Target: UPF0301 protein BT_1078, a bacterial protein.

Target sequence: MNIDSDIFKIQSNNVLPSRGKILISEPFLRDATFGRSVVLLIDHTEEGSMGLIINKQLPIFVNDIIKEFKYIENIPLYKGGPIATDTLFYLHTLADIPGAIPISKGLYLNGDFDEIKKYILQGNKVDRYIRFFLGYSGWESEQLSTELKENTWLVSKEENAYLMNGDTKDMWKQALEKLGSKYETWSRFPQVPTFN

Starting binder, the first working design: MEVVKIKNYPPVRLVIEFIDAIERNADDESFERLLRRIAENRDDYRFVYEKLRAYLERNGEDLSEEYLSLLRYWLARLEELARERR

The structures here are computed, and so is every verdict of stronger or weaker binding, which is read from the interfaces of those predicted structures; nothing has been measured.

## Trial 1: I6V + L52M

Ile6 lies in the binder's N-terminal loop and Leu52 in its helix 3. What happens when the first loses a little bulk and the second becomes a flexible methionine?

The pair is predicted to make no real difference, so the working design stays as it is. Val6 keeps the backbone-to-backbone hydrogen bond with the target's Asp86 and still packs against Ile65, but trades Leu134 for Leu88. Met52 nearly loses Pro59, which Leu52 had covered, while the binder's Lys51 now reaches Pro59 and Ile60. These small losses and gains may simply offset each other.

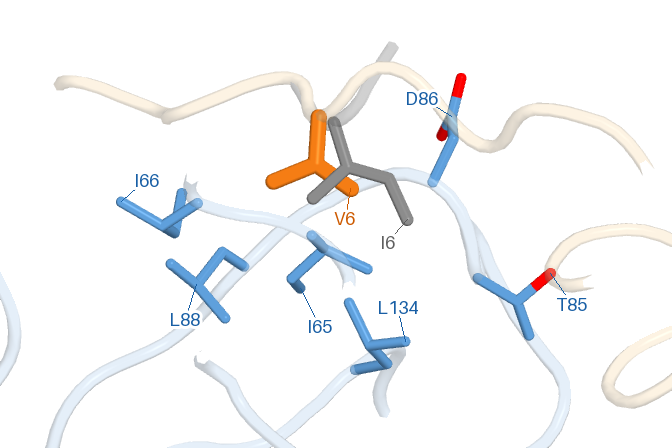
Close-up of I6V, with the old side chain in gray, the new one in orange and target residues in blue, including Ile65, Asp86, Leu88 and Leu134. Dashes in these pictures mark polar contacts in a single prediction; the text counts only contacts that most of the models share.

## Trial 2: I6H + L52S

The same two positions now both turn polar: histidine in the loop, serine in helix 3. Does the interface accept them?

This mutant is expected to be a weaker binder, and the working design is kept. His6 holds all of Ile6's contacts, with Ile65, Asp86 and Leu134, and its side chain adds a hydrogen bond to the backbone of the target's Thr85. Ser52, however, hardly meets Pro59. A small polar side chain probably covers a proline less well than leucine does, though the pair cannot show which edit costs more.

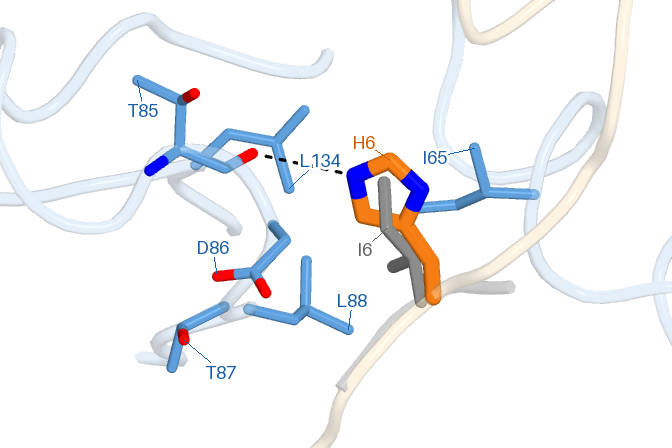
Close-up of I6H, with the target's Ile65, Thr85, Asp86 and Leu134 among the residues drawn.

## Trial 3: V12L + D62E

Val12 sits in helix 1 and Asp62 in helix 3. Each side chain grows by one carbon without changing character. Is longer better?

The calculation disfavors this mutant, and neither edit is carried forward. Yet the contacts look richer: Leu12 keeps Ile65 and adds Ile60, Glu62 still packs on the target's Lys169, and the neighboring Glu61 of the binder gains a salt bridge with that same lysine. Nothing in these contacts explains the drop.

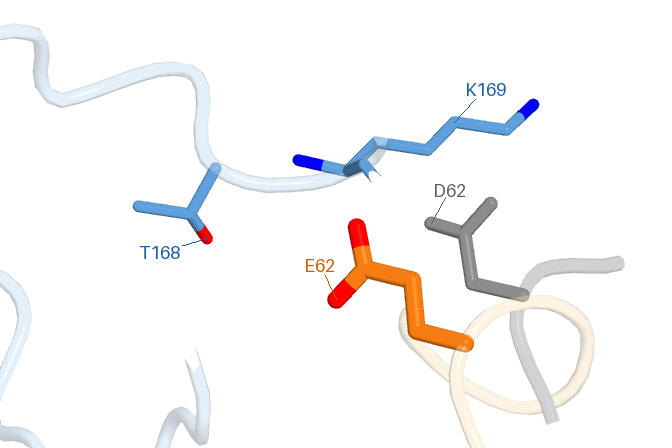
Close-up of D62E, with the target's Thr168 and Lys169.

## Trial 4: F47Y + R58W

Both edits fall in helix 3. Phe47 gains a hydroxyl group, and Arg58 gives up its charge for a large aromatic ring. Does either change matter?

Together they are expected to leave binding about where it was, so the working design is unchanged. Tyr47 still packs on the target's Ile60 but loses Asp64. Arg58 had only grazed Pro59 and Phe61, and Trp58 finds no lasting partner. Nearby, Leu52 loses Pro59 while Lys51 gains it along with Ile60. Tyrosine keeps phenylalanine's aromatic ring, which may be why the swap is tolerated.

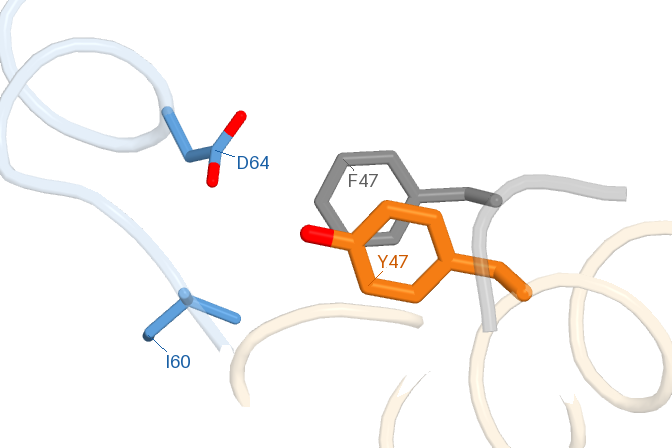
Close-up of F47Y, with the target's Ile60 and Asp64.

## Trial 5: V12A + L52Y

Here helix 1 gives up bulk, valine to alanine, while helix 3 gains an aromatic ring at position 52. Which way does the balance tip?

This mutant is predicted to stabilize the complex, and it becomes the working design, with Ala12 and Tyr52 carried forward. Ala12 only brushes Ile60, Asp64 and Ile65, where Val12 had packed on Ile65. Tyr52 keeps the contact with the target's Pro59, and Lys51 now packs on Ile60, although Ile19 lets go of Pro59. Aromatic rings often sit well against proline, so Tyr52 may be helping, but the two edits are not separated.

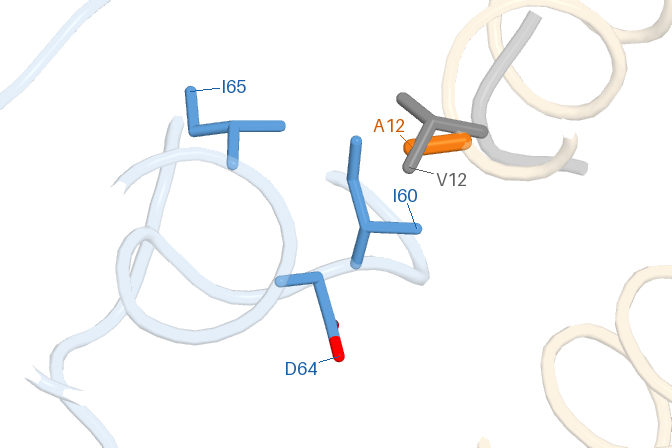
Close-up of V12A, with the target's Ile60, Asp64 and Ile65.

## Trial 6: V4F + S30E

Val4 belongs to the N-terminal loop, and Ser30 to helix 2. What do a much larger nonpolar side chain at one and a negative charge at the other achieve?

No clear change is predicted, and the working design stands. Phe4 keeps the backbone-to-backbone hydrogen bond with the target's Leu88 and still packs on Leu88 and Phe113, exchanging Tyr90 for Ile66. Position 30 has no steady target contact before or after. One nonpolar neighbor replaces another, which fits a level result.

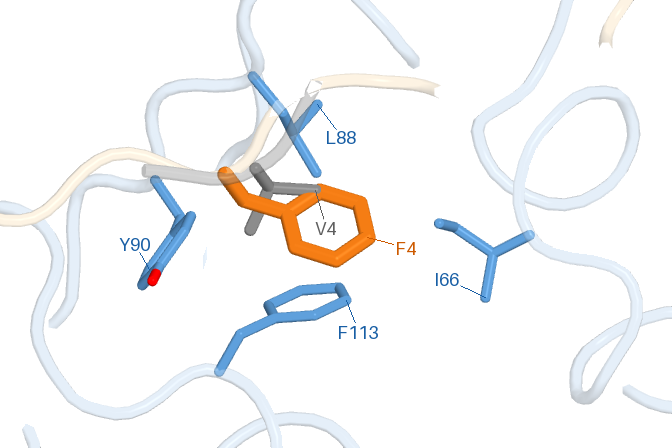
Close-up of V4F, with the target's Ile66, Leu88, Tyr90 and Phe113.

## Trial 7: V3L + K5R

Both positions are in the N-terminal loop. Valine becomes the larger leucine, and lysine becomes arginine, keeping its positive charge. Is like-for-like good enough?

The modelled interaction gets weaker, so both edits are dropped. Leu3 packs on the target's Thr87 just as Val3 did. Arg5 keeps the salt bridge with Asp86 but loses both its packing there and Lys5's hydrogen bond to Thr87. Arginine's bulkier head group may fit this spot less neatly, though V3L could share the blame.

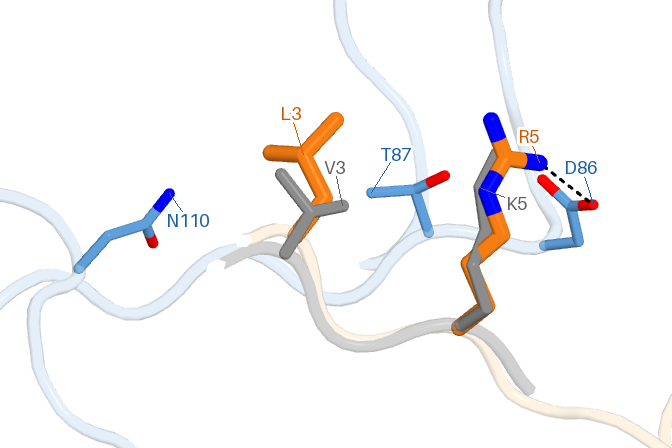
Close-up of K5R and V3L, with the target's Asp86, Thr87 and Asn110.

## Trial 8: K5L + V15W

Now Lys5 loses its charge altogether, and Val15, in helix 1, is replaced by the largest side chain available. Can the complex absorb both?

The pair is predicted to destabilize the complex badly, and the working design is retained. The prediction settles on no clear placement for this mutant, so there are no new contacts to compare. What is at stake is known: Lys5 pairs with the target's Asp86, and Val15 packs on Pro59 and Ile60. Losing a charge partner and crowding a small site could each contribute.

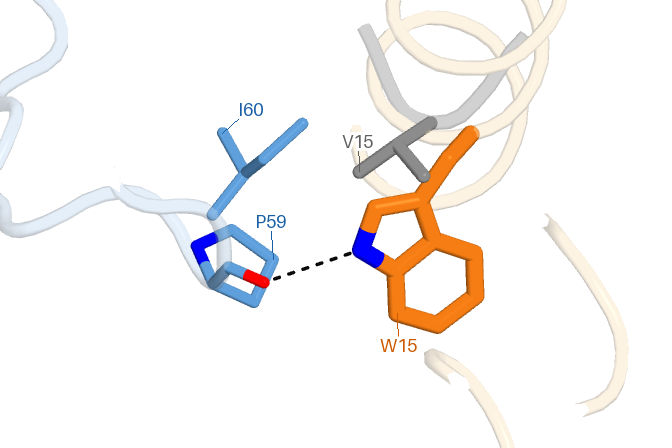
Close-up of V15W, with the target's Pro59 and Ile60.

## Trial 9: Y52L + D62L

Tyr52 goes back to the leucine of the starting binder, and Asp62 swaps its negative charge for a nonpolar side chain. Does helix 3 suffer?

By the calculation, the mutant and the working design are about equal, and the latter remains. Leu52 still packs on the target's Pro59, and Leu62 still packs on Lys169. Ile19 shifts from Leu58 to Pro59. Leucine may make up for the lost charge by lying along the lysine's carbon chain.

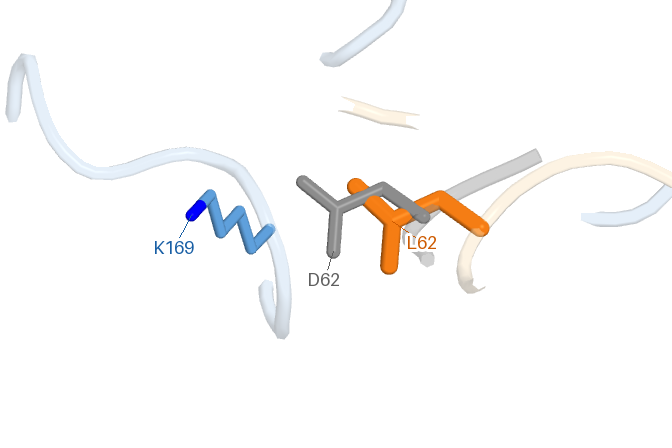
Close-up of D62L, with the target's Lys169.

## Trial 10: V4E + I6M

Two loop positions change: Val4 takes on a negative charge, and Ile6 becomes a longer, more flexible nonpolar residue. How does the loop cope?

The mutant is expected to be a weaker binder, and neither edit is kept. Glu4 preserves the backbone-to-backbone bond with the target's Leu88 and the packing on Phe113, but no longer packs on Leu88 or Tyr90. Met6 loses Leu88 as well, while gaining Asp86 and Leu134. A charged side chain is probably a poor match for so nonpolar a patch, although I6M may also play a part.

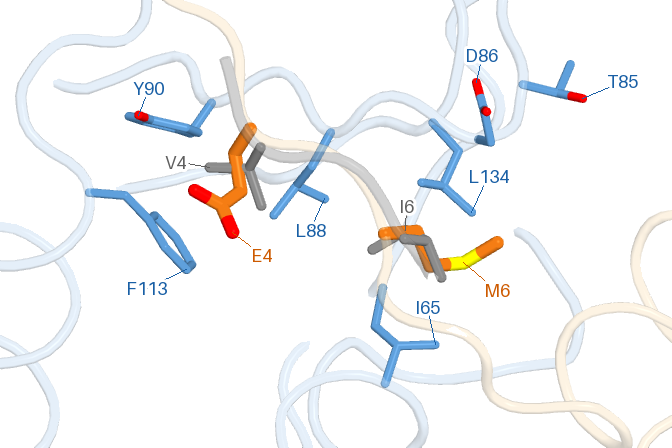
Close-up of I6M and V4E, with the target's Ile65, Leu88, Tyr90, Phe113 and Leu134 among the residues drawn.

## Trial 11: V4A + E66N

Position 4 is now trimmed to alanine, while Glu66, in helix 4, becomes the uncharged asparagine. What does the interface make of that?

The calculation disfavors it, and the working design goes on unchanged. Ala4 keeps its backbone bond with the target's Leu88 and its packing on Phe113, but loses the packing on Leu88 and Tyr90. Asn66 actually gains ground, packing on Pro193 and Thr194 and forming a side-chain hydrogen bond to the backbone of Thr194. Those gains do not rescue the mutant, perhaps because alanine is too small to fill position 4.

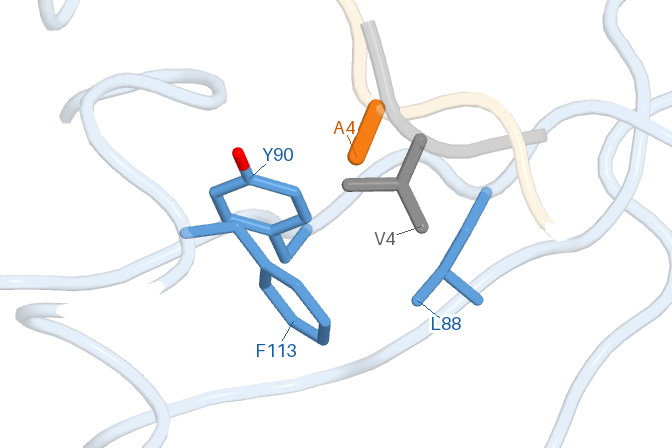
Close-up of V4A, with the target's Leu88, Tyr90 and Phe113.

## Trial 12: V15Q + S64A

Val15 in helix 1 becomes a polar glutamine, and Ser64, in the loop after helix 3, loses its hydroxyl group. How much can such modest edits do?

A great deal, it seems: this pair is expected to hurt binding severely, and the working design is kept. Gln15 still packs on the target's Pro59 and Ile60, and Ala64 grazes Gln191 just as Ser64 did. Elsewhere Ile19 loses Leu58 and Lys51 loses Ile60. A polar side chain may sit uneasily against a proline and an isoleucine, but the contacts do not account for so large a fall.

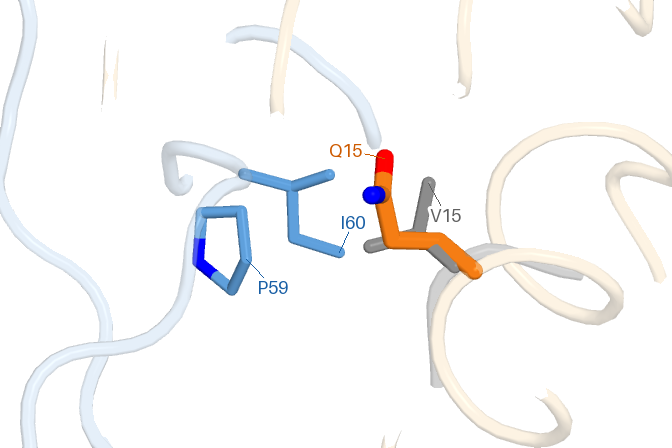
Close-up of V15Q, with the target's Pro59 and Ile60.

## Trial 13: I6V + E23D

I6V returns, now in the company of Glu23, in helix 1, shortened to aspartate with its charge intact. Does the shorter acid serve as well?

The modelled interaction gets weaker, so the mutant is set aside. Val6 keeps Ile65 and the backbone-to-backbone bond with the target's Asp86, but loses Leu88. Asp23 holds its salt bridge with Lys79 and gains a hydrogen bond to Thr33, yet no longer packs on either residue. The shorter side chain may cover less surface, though this pair does not isolate it.

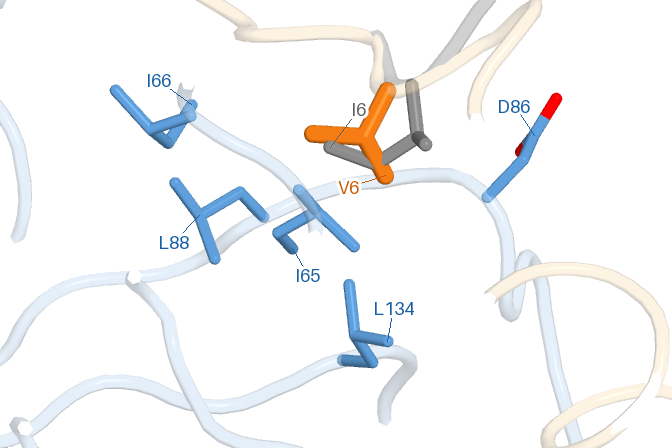
Close-up of I6V, with the target's Ile65, Asp86, Leu88 and Leu134 among the residues drawn.

## Trial 14: D20E + E23R

Two acids in helix 1 are edited. Asp20 lengthens but stays negative, while Glu23 flips to a positive charge. What follows?

The mutant is predicted to destabilize the complex by a wide margin, and the working design survives. No clear placement emerges for it, so its contacts cannot be read. In the working design, both acids form salt bridges with the target's Lys79. Arg23 would set positive against positive, which probably costs more than lengthening Asp20.

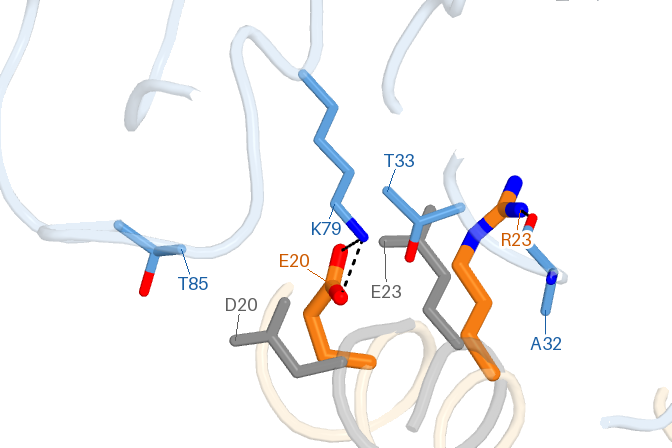
Close-up of E23R and D20E, with the target's Ala32, Thr33, Lys79 and Thr85.

## Trial 15: R58Y + Y67M

Arg58 in helix 3 becomes aromatic once more, this time as tyrosine, and Tyr67 in helix 4 becomes methionine. Is anything important disturbed?

Apparently not: the prediction barely moves, and the working design is left alone. Arg58 had packed on the target's Phe61, and Tyr58 makes no steady contact. Tyr67 had only grazed Ala32, and Met67 touches nothing for long. Meanwhile the binder's Arg13 gains a side-chain hydrogen bond to the backbone of Thr85. Both edited positions seem to lie at the margin of the interface.

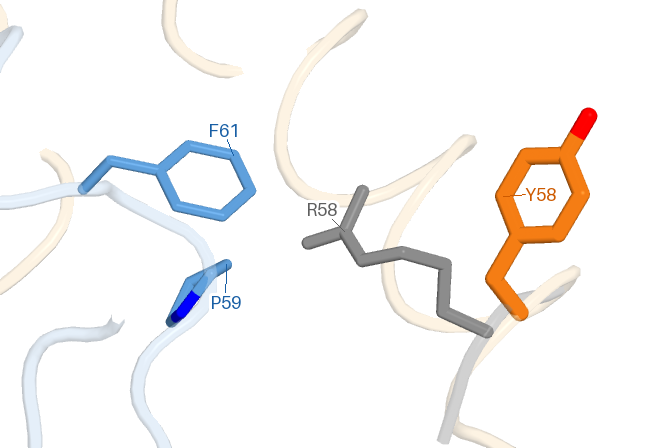
Close-up of R58Y, with the target's Pro59 and Phe61.

## Trial 16: Y55T + D62S

Two more helix 3 positions change: Tyr55 loses its ring and becomes threonine, and Asp62 becomes the small, uncharged serine. Can the helix manage without them?

This mutant is expected to be a far weaker binder, and both edits are rejected. Tyr55 packs on the target's Gln57, Leu58 and Pro59, and its side chain hydrogen-bonds to the backbone of Gln57. Thr55 merely grazes Pro59. Ser62 still packs on Lys169. The loss of the large aromatic side chain is the likelier cause, though the pair leaves some doubt.

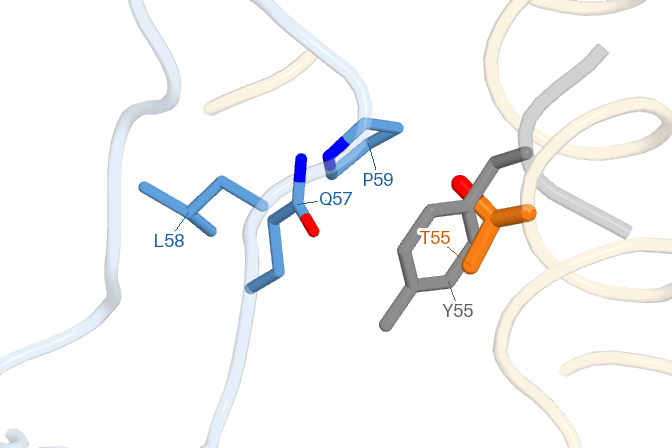
Close-up of Y55T, with the target's Gln57, Leu58 and Pro59.

## Trial 17: E2F + V4L

In the N-terminal loop, Glu2 exchanges its charge for an aromatic ring, and Val4 grows into leucine. Do the extra nonpolar atoms pay off?

The calculation sees no meaningful difference, so the working design holds. Phe2 packs on the target's Gly99, Gly111 and Asp112, and its backbone hydrogen-bonds to Asn110; Glu2 had barely met Asp112, a residue of like charge. Leu4 keeps the backbone bond with Leu88 and the packing on Leu88 and Phe113, but gives up Tyr90. Why the new contacts at position 2 bring no predicted gain is not apparent.

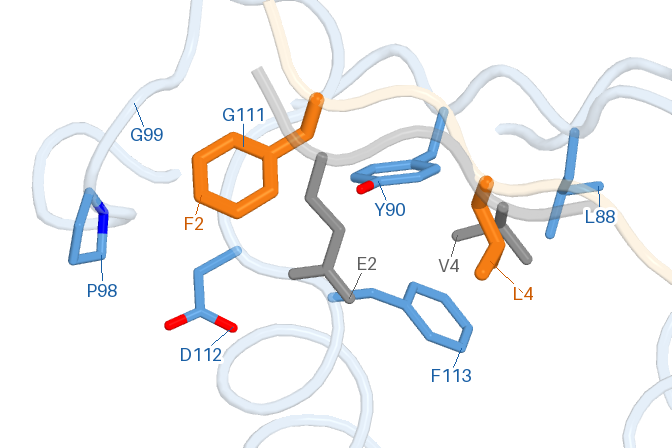
Close-up of V4L and E2F, with the target's Leu88, Tyr90, Gly99, Gly111, Asp112 and Phe113 among the residues drawn.

## Trial 18: V4F + D62E

Two edits seen before, each with a different partner, now meet: phenylalanine in the N-terminal loop and glutamate in helix 3. Does the new combination behave differently?

It is favored by the calculation and becomes the working design, carrying Phe4 and Glu62 forward. Phe4 again packs on the target's Ile66, Leu88 and Phe113 and keeps the backbone bond with Leu88, while Glu62 packs on Lys169 as Asp62 did. Around them, Tyr9 gains a side-chain hydrogen bond to the backbone of Thr85, Glu23 gains one to Thr33, and Ala12 packs on Ile60; Lys5 loses its bond to Thr87. The new contacts may help, but V4F made no difference beside S30E, and D62E was in a weaker mutant beside V12L, so neither edit can claim the credit.

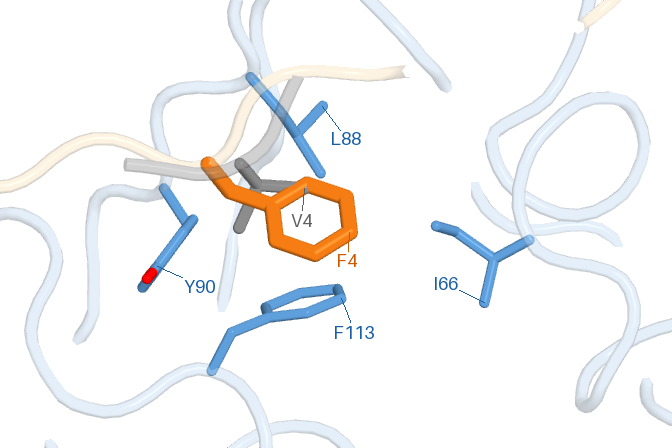
Close-up of V4F, with the target's Ile66, Leu88, Tyr90 and Phe113.

## The best design

The mutant from trial 18 is the best of the series and is predicted to bind more strongly than the starting binder. It differs by V4F + V12A + L52Y + D62E.

Final binder: MEVFKIKNYPPARLVIEFIDAIERNADDESFERLLRRIAENRDDYRFVYEKYRAYLERNGEELSEEYLSLLRYWLARLEELARERR

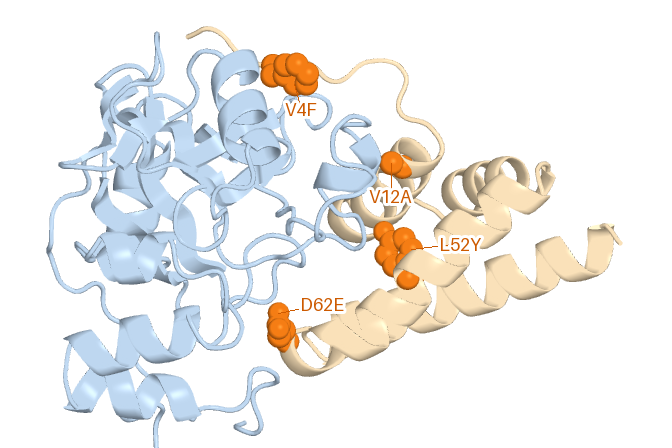
The whole final complex, with the target in pale blue, the binder in pale orange and the side chains that differ from the start shown as orange spheres.

## What this target wants from a binder

The predictions favor a nonpolar N-terminal loop. Position 4, facing the target's Leu88 and Phe113, accepts valine, leucine or phenylalanine, while glutamate and alanine appear only in weaker mutants. Position 6 seems best left as isoleucine: valine is neutral once and weaker once, and histidine and methionine both come with losses. Between them, Lys5 suits Asp86, and neither arginine nor leucine replaces it successfully.

In helix 1, position 15 calls for a compact nonpolar residue against Pro59 and Ile60; the mutants with tryptophan and glutamine there both fall far. Positions 20 and 23 should stay acidic to meet Lys79, and a positive charge at 23 is best avoided.

In helix 3, Tyr55 looks hard to replace beside Gln57, Leu58 and Pro59. Position 52 takes tyrosine or leucine against Pro59, with serine a doubtful choice. Position 62, by Lys169, gives mixed results that depend on its partners. Positions 30, 58 and 67 appear to matter little.

Because every trial joins two edits, these are leanings rather than rules, and all of them remain to be tested by experiment.